Side-chain edits in a nanobody directed at a Rhizobium CheY-like domain

A phenylalanine projecting from a helix is the most distinctive residue of this site on the target, a response regulator CheY-like domain-containing protein from Rhizobium. All structures and binding outcomes described here are computed, not measured.

Target sequence: MSDIVDTRAGATKVLVVEDEFFIADELRRKLTAAGLQVLGPVSSNERALDLLEQDRPDVAVLDVHLGEARVTAVAAKLRQLNVPIVLATASLAHELASDPVLAGAVILEKPTDFGLLIETVRRAVK

Starting nanobody (VHH): QVQLVESGGGLVQAGGSLRLSCAASGFTISTNRMAWYRQAPGKQRELVAAISVPGRTYYADFVKGRFTISRGNAKNTVYLQMNSLSVEDTAVYYCATVRRTRDGDFEPYWGQGTQVTVSS

Here is the predicted structure of the unmutated complex.
């Protein structure tokens, strides 16, 4: 007996949290073109937490800075949910060490190669 | 009321340069995110470059160091310096900004566009 192919199983859900609108929109376009489902993008901890109340992503791509705030609250919630975190940031790893929620995350240096981003996202869910 | 007026397009030979200008009114460019998009015939509009409020810049991969976005705050104008142009750069170029909605999301605003045509 062959397994029934679940058409929804091919759409990895990626939460995108990025406060630079034009960059966030480009991320959405590229991730969607790669066959991924995007939750968001959203520009704040509050908006991201609202999304997480309604849906659980398979992986999250986060900018460290959302205006004057750090993405710490969203990252903490994602840790609770056992959702892998990829940081796409200009911040250096040692600058993140003061925030234990962020310190262990996968870090991609900005400007991020989208091929590397896609590869990293897919690896994180497996 | 937000208005964006692009200028500086035209016909240019491959390898040449153009500087696009986007005059803004109804808001101050130094306190707003600005971007350039382009749309070739039959293609979807695509991001070319963006500049954040503190001045951090982003460029699409196809730019490959050839274009520079900047702001002239005294003239409330954003620029796109375009060098080493090729035929693939032929498009209508649009200036854009976003305004935060009451709900904390963003609403994009567009200019009318300026045509750039690169001949071989």
């Amino acid at each position: 007996m062959s397994d029934i192919v679940d058409t929804r199983a091919g759409a990895t859900k990626v939460l995108v949290v990025e406060d630079e609108f034009f960059i966030a929109d480009e991320l959405r376009r590229k991730l969607t073109a790669a066959g991924l489902q995007v939750l968001g993008p959203v520009s704040s901890n509050e908006r991201a937490l609202d999304l997480l109340e309604q849906d659980r992503p398979d992986v999250a791509v986060l900018d460290v800075h959302l205006g004057e705030a750090r993405v710490t609250a969203v990252a903490a919630k994602l840790r609770q949910l056992n959702v892998p975190i990829v940081l796409a940031t200009a911040s250096l790893a040692h600058e993140l060490a003061s925030d234990p929620v962020l310190a262990g995350a996968v870090i991609l240096e900005k400007p991020t190669d989208f091929g590397l981003l896609i590869e990293t996202v897919r690896r994180a869910v497996k | 009321q937000v208005q964006l007026v692009e200028s500086g397009g035209g016909l240019v030979q491959a390898g040449g340069s153009l500087r696009l200008s986007c005059a803004a009114s109804g808001f101050t460019i130094s306190t707003n995110r600005m971007a350039w998009y382009r749309q070739a015939p039959g293609k979807q509009r695509e991001l070319v470059a963006a500049i954040s409020v503190p001045g951090r810049t982003y460029y699409a991969d196809f730019v490959k160091g050839r274009f520079t976005i900047s702001r002239g705050n005294a003239k409330n104008t954003v620029y796109l310096q375009m060098n080493s142009l090729s035929v693939e750069d032929t498009a209508v170029y649009y200036c854009a900004t976003v305004r935060r909605t009451r709900d904390g999301d963003f609403e994009p605003y567009w200019g009318q566009g300026t045509q750039v045509t690169v001949s071989s």

Numbering is sequential along each chain and follows no antibody scheme. The phenylalanine, target Phe22, is initially surrounded by binder Arg33 and Ala35 (CDR1), Tyr37 and Leu47 (framework), Ala50 (CDR2), and Ala96 and Val98 (CDR3). Each candidate is made from, and compared with, the best design so far, called the reference.

(1) T97W reduces predicted binding. Binder Thr97, in CDR3, only grazes target Phe22, and with tryptophan the nanobody cannot be placed reliably on the target. Both neighbours in the binder chain contact Phe22, so a bulky indole between them may disturb that surface. The starting design remains the reference.

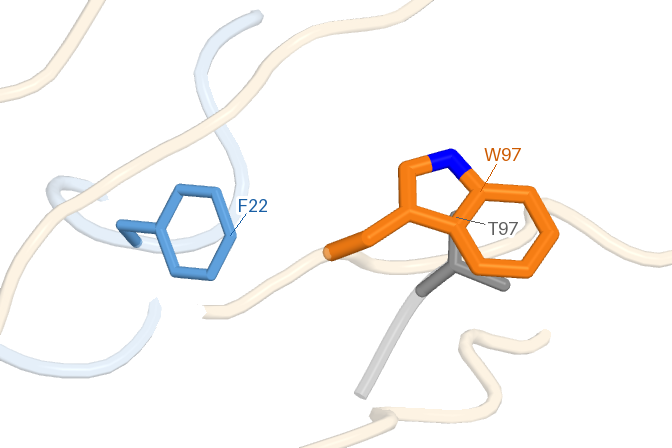
T97W is shown near target Phe22, with the old side chain in gray, the new one in orange and the target in blue. Dashes in these pictures mark polar contacts in a single prediction; the description keeps to bonds found in a majority of the models.

(2) In silico, the affinity of the S52F candidate improves over the reference. Binder Ser52, in CDR2, hardly reaches target Glu20, whereas phenylalanine rests against it, plausibly covering the aliphatic part of the glutamate. Elsewhere, binder Asp105 gains a salt bridge with target Arg47, and binder Pro108 meets target Phe21. S52F is carried forward.

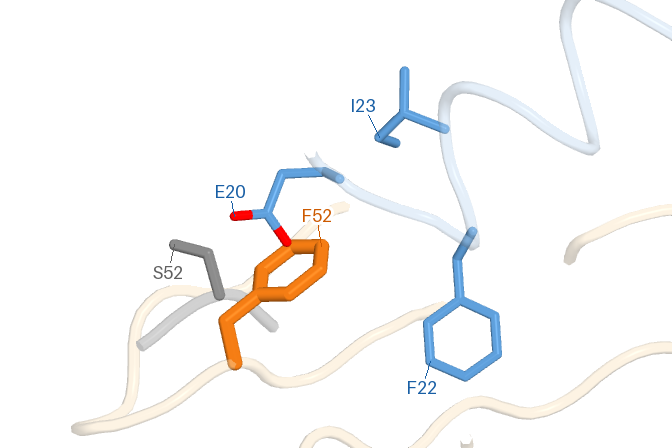
S52F is shown with target Glu20, Phe22 and Ile23.

(3) The R56W candidate shows essentially unchanged predicted binding. Binder Arg56, in CDR2, skims target Glu20, while tryptophan lies against target Lys110. Binder Tyr58 and Phe106 also gain contacts with target Phe114 and Ser43, respectively. These additions bring no evident benefit, and Arg56 stays.

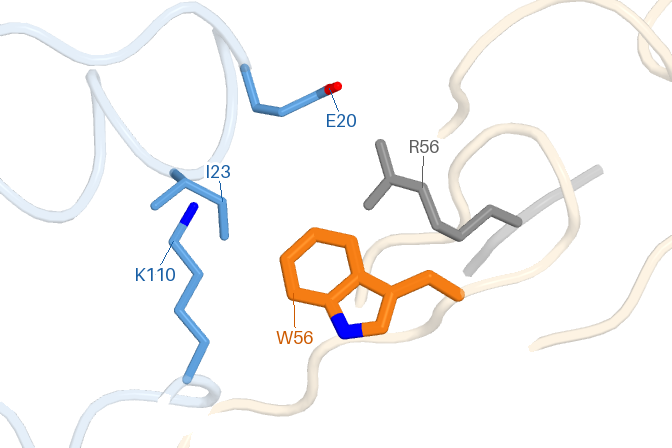
R56W is shown with target Glu20, Ile23 and Lys110.

(4) With D105S, the complex is predicted to form about as readily. Binder Asp105, in CDR3, pairs its charge with target Arg47, which serine scarcely contacts. The salt bridge appears to contribute little, perhaps because water solvates these charges comparably well. The edit is not kept.

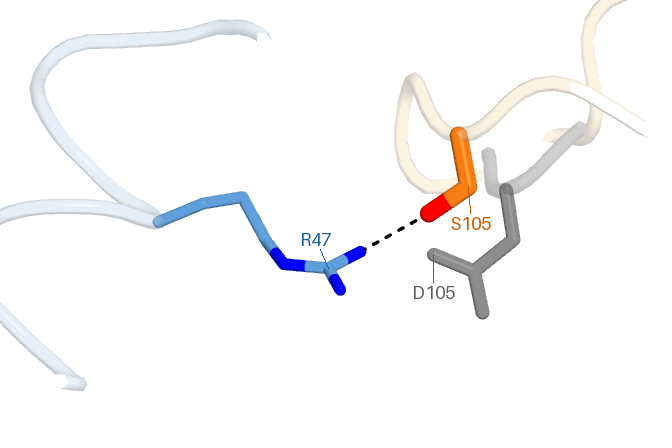
D105S is shown beside target Arg47.

(5) Y58F is neutral for modelled binding. Either ring at this CDR2 position sits against target Ile23, suggesting that the contact does not need the tyrosine hydroxyl. The reference keeps Tyr58.

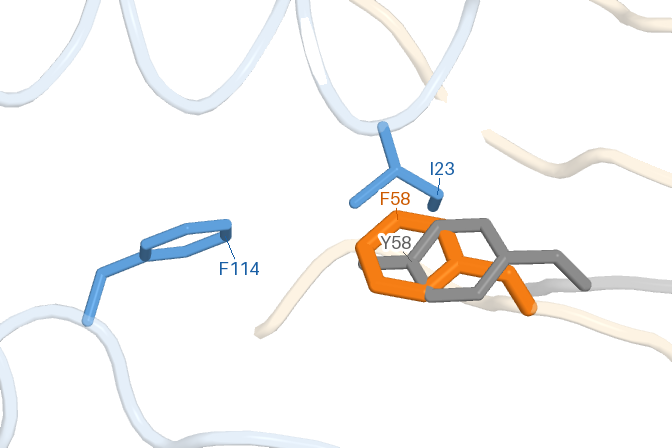
Y58F is shown with target Ile23 and Phe114.

(6) Against the reference, F52V is roughly equivalent in predicted affinity. Valine preserves the packing of binder Phe52 against target Glu20. A smaller nonpolar side chain therefore seems sufficient, although it offers no advantage, and Phe52 stays.

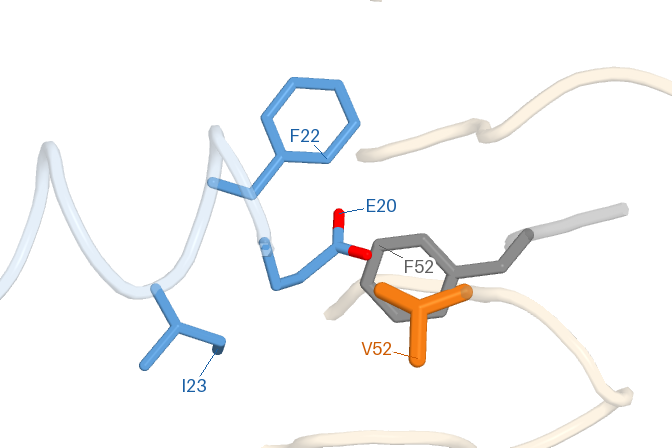
F52V is shown with target Glu20, Phe22 and Ile23.

(7) P108N lowers predicted binding. Binder Pro108, in CDR3, leans on target Phe21, and the asparagine candidate yields no dependable binding geometry. Proline may supply both a nonpolar surface and a restraint on the loop, but these roles cannot be separated here. Pro108 is retained.

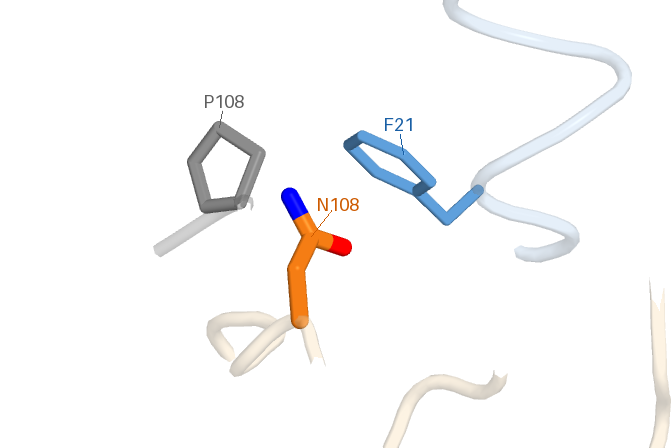
P108N is shown beside target Phe21.

(8) The computed affinity of the A35G candidate is on par with the reference. Removing the methyl group of binder Ala35 leaves only a marginal contact with target Phe22. Meanwhile, binder Arg100 gains hydrogen bonds to the target's Asp19 backbone and Ser43, and the backbone of binder Gly104 also bonds to that serine. Loss and gains may cancel, and Ala35 stays.

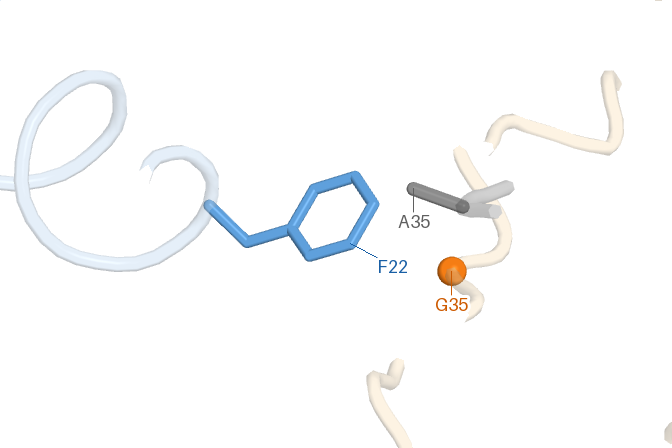
A35G is shown beside target Phe22.

(9) The R33I candidate shows greatly reduced predicted binding. Binder Arg33 forms a salt bridge with target Glu20 and lies against target Phe22. With isoleucine, no reliable arrangement of the complex emerges, so contacts cannot establish the cause. A bulky, β-branched side chain may fit poorly here. The edit is discarded.

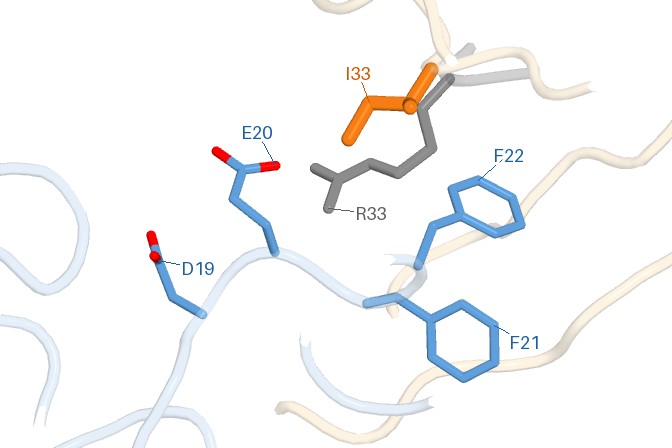
R33I is shown with target Asp19, Glu20, Phe21 and Phe22.

(10) With R33S, the complex is predicted to form more readily. Serine replaces the salt bridge to target Glu20 with a hydrogen bond and still contacts target Phe22. Binder Arg100 gains hydrogen bonds to the target's Asp19 backbone and Ser43, while binder Phe106 reaches Asp19. A compact residue may let CDR3 settle closer, and losing the salt bridge seems insufficient to explain the isoleucine result. R33S joins S52F in the reference.

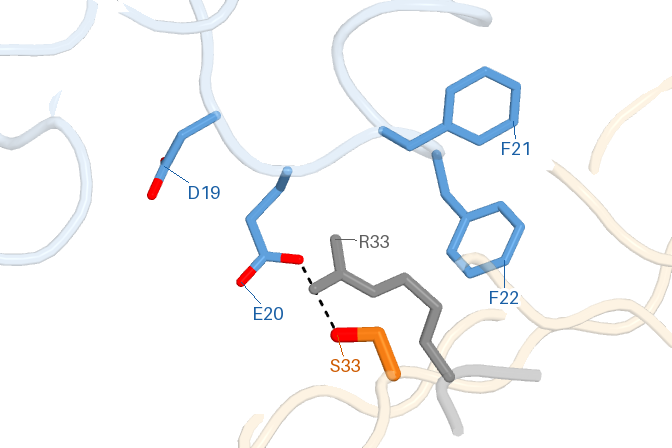
R33S is shown with target Asp19, Glu20, Phe21 and Phe22.

(11) F106W is a gain for modelled binding. Binder Phe106, in CDR3, contacts target Asp19, Phe21 and Ser43. Tryptophan keeps these partners and extends to target Ala24 and Pro41, suggesting that the larger indole covers nonpolar surface beyond the reach of a phenyl ring. F106W is carried forward.

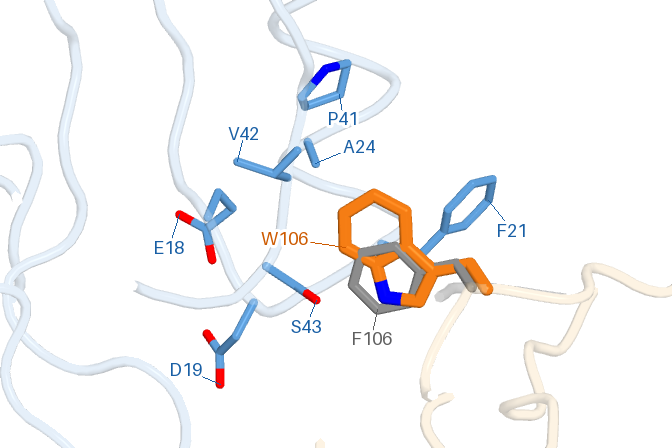
F106W is shown with target Glu18, Asp19, Phe21, Ala24, Pro41, Val42 and Ser43.

(12) Relative to the reference, D103L is about equal in predicted affinity. Binder Asp103, in CDR3, hydrogen-bonds through its backbone to target Arg47, whereas leucine only brushes that residue. Neither the bond nor the negative charge appears essential. The reference is unchanged.

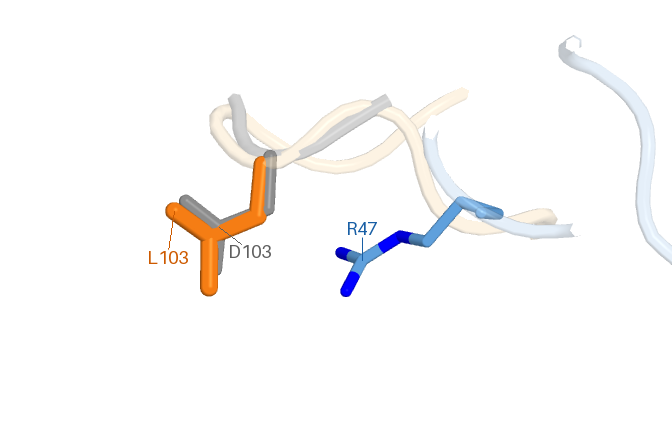
D103L is shown beside target Arg47.

(13) F52N weakens predicted binding. Binder Phe52 now contacts target Glu20 and Ile23. Asparagine still touches Glu20 and adds a hydrogen bond to it, but gives up Ile23. Binder Arg100 also loses its bond to the target's Asp19 backbone, and binder Trp106 loses target Asp19 and Ala24. Taken with serine and valine, this suggests that nonpolar packing suits the position better than hydrogen bonding. Phe52 is retained.

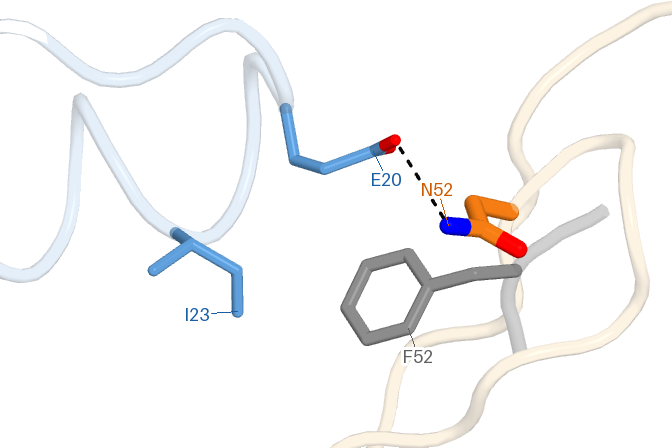
F52N is shown with target Glu20 and Ile23.

(14) In silico, the affinity of the R56P candidate is level with the reference. Binder Arg56 lies near the similarly charged target Lys110, while proline makes no persistent target contact. Any repulsion relieved is apparently minor, and the edit is not adopted.

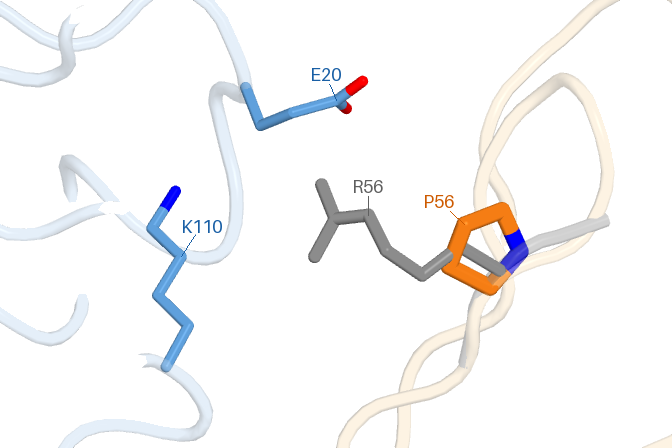
R56P is shown with target Glu20 and Lys110.

(15) The S33P candidate shows much the same predicted binding. Proline loses the hydrogen bond from binder Ser33 to target Glu20 but remains against target Phe22. Compactness may thus matter more than this bond. Ser33 stays.

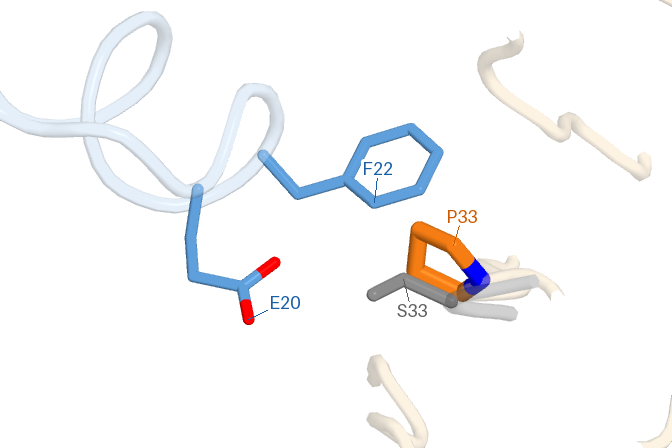
S33P is shown with target Glu20 and Phe22.

(16) With R56Q, the complex is expected to form about as readily. Glutamine removes the binder's positive charge near target Lys110 and finds no lasting partner. Because it lacks proline's backbone constraint, it strengthens the inference that this charge matters little. Arg56 remains.

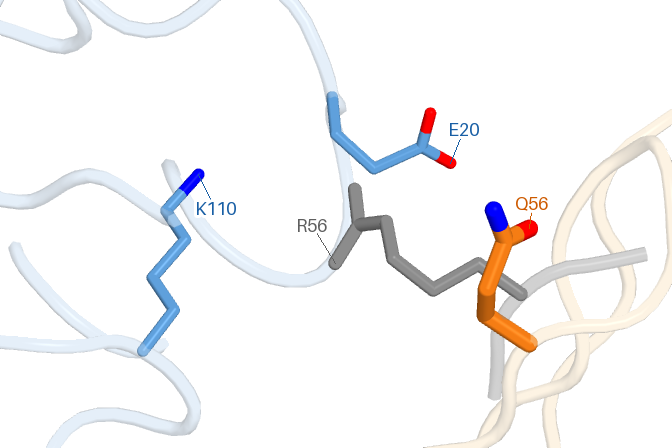
R56Q is shown with target Glu20 and Lys110.

(17) Y58F, made in the current reference, has no appreciable effect on modelled binding. Binder Tyr58 now rests against both Ile23 and Phe114 of the target, and phenylalanine does the same. The hydroxyl again seems dispensable, and the edit is not kept.

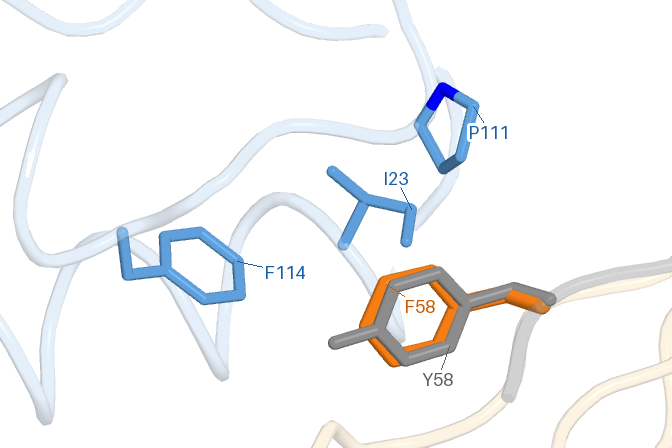
Y58F is shown with target Ile23, Pro111 and Phe114.

(18) Compared with the reference, D103K is similar in predicted affinity. The hydrogen bond from the binder backbone to target Arg47 gives way to a glancing contact. Tolerance of charge reversal, as of leucine, suggests a side chain largely exposed to solvent. The binder keeps Asp103.

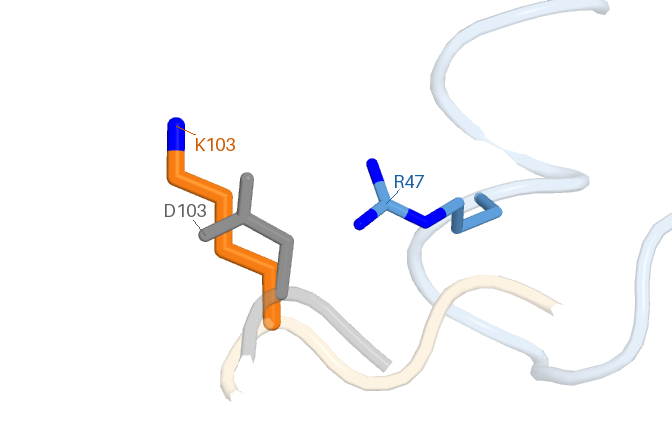
D103K is shown beside target Arg47.

The best design overall is R33S+S52F+F106W. Its predicted binding is far better than that of the starting nanobody, and its interface is modelled with moderate confidence.

Final sequence: QVQLVESGGGLVQAGGSLRLSCAASGFTISTNSMAWYRQAPGKQRELVAAIFVPGRTYYADFVKGRFTISRGNAKNTVYLQMNSLSVEDTAVYYCATVRRTRDGDWEPYWGQGTQVTVSS

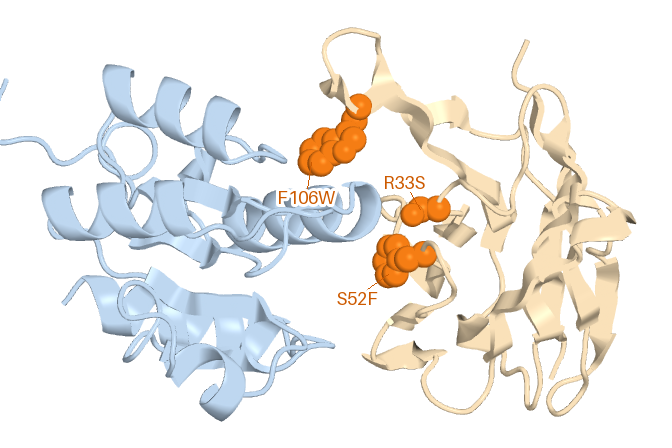
The final complex is shown with the target in pale blue, the binder in pale orange and the side chains that differ from the start as orange spheres.

The predictions favor a binder that surrounds target Phe21 and Phe22 with largely nonpolar surface. Binder Ser33, Ala35, Tyr37, Ala50, Ala96 and Val98 enclose Phe22, while binder Val98, Trp106 and Pro108 cover Phe21. The preferred binder residues are a compact serine or proline at 33, a nonpolar phenylalanine or valine at 52, and a tryptophan at 106 that reaches target Ala24 and Pro41. Tyrosine and phenylalanine serve equally at 58, against target Ile23.

Changing the charge at binder positions 56, 103 and 105, near target Lys110 and Arg47, makes little predicted difference. The models disfavor isoleucine at 33, the polar serine and asparagine at 52, tryptophan at 97, and asparagine in place of Pro108.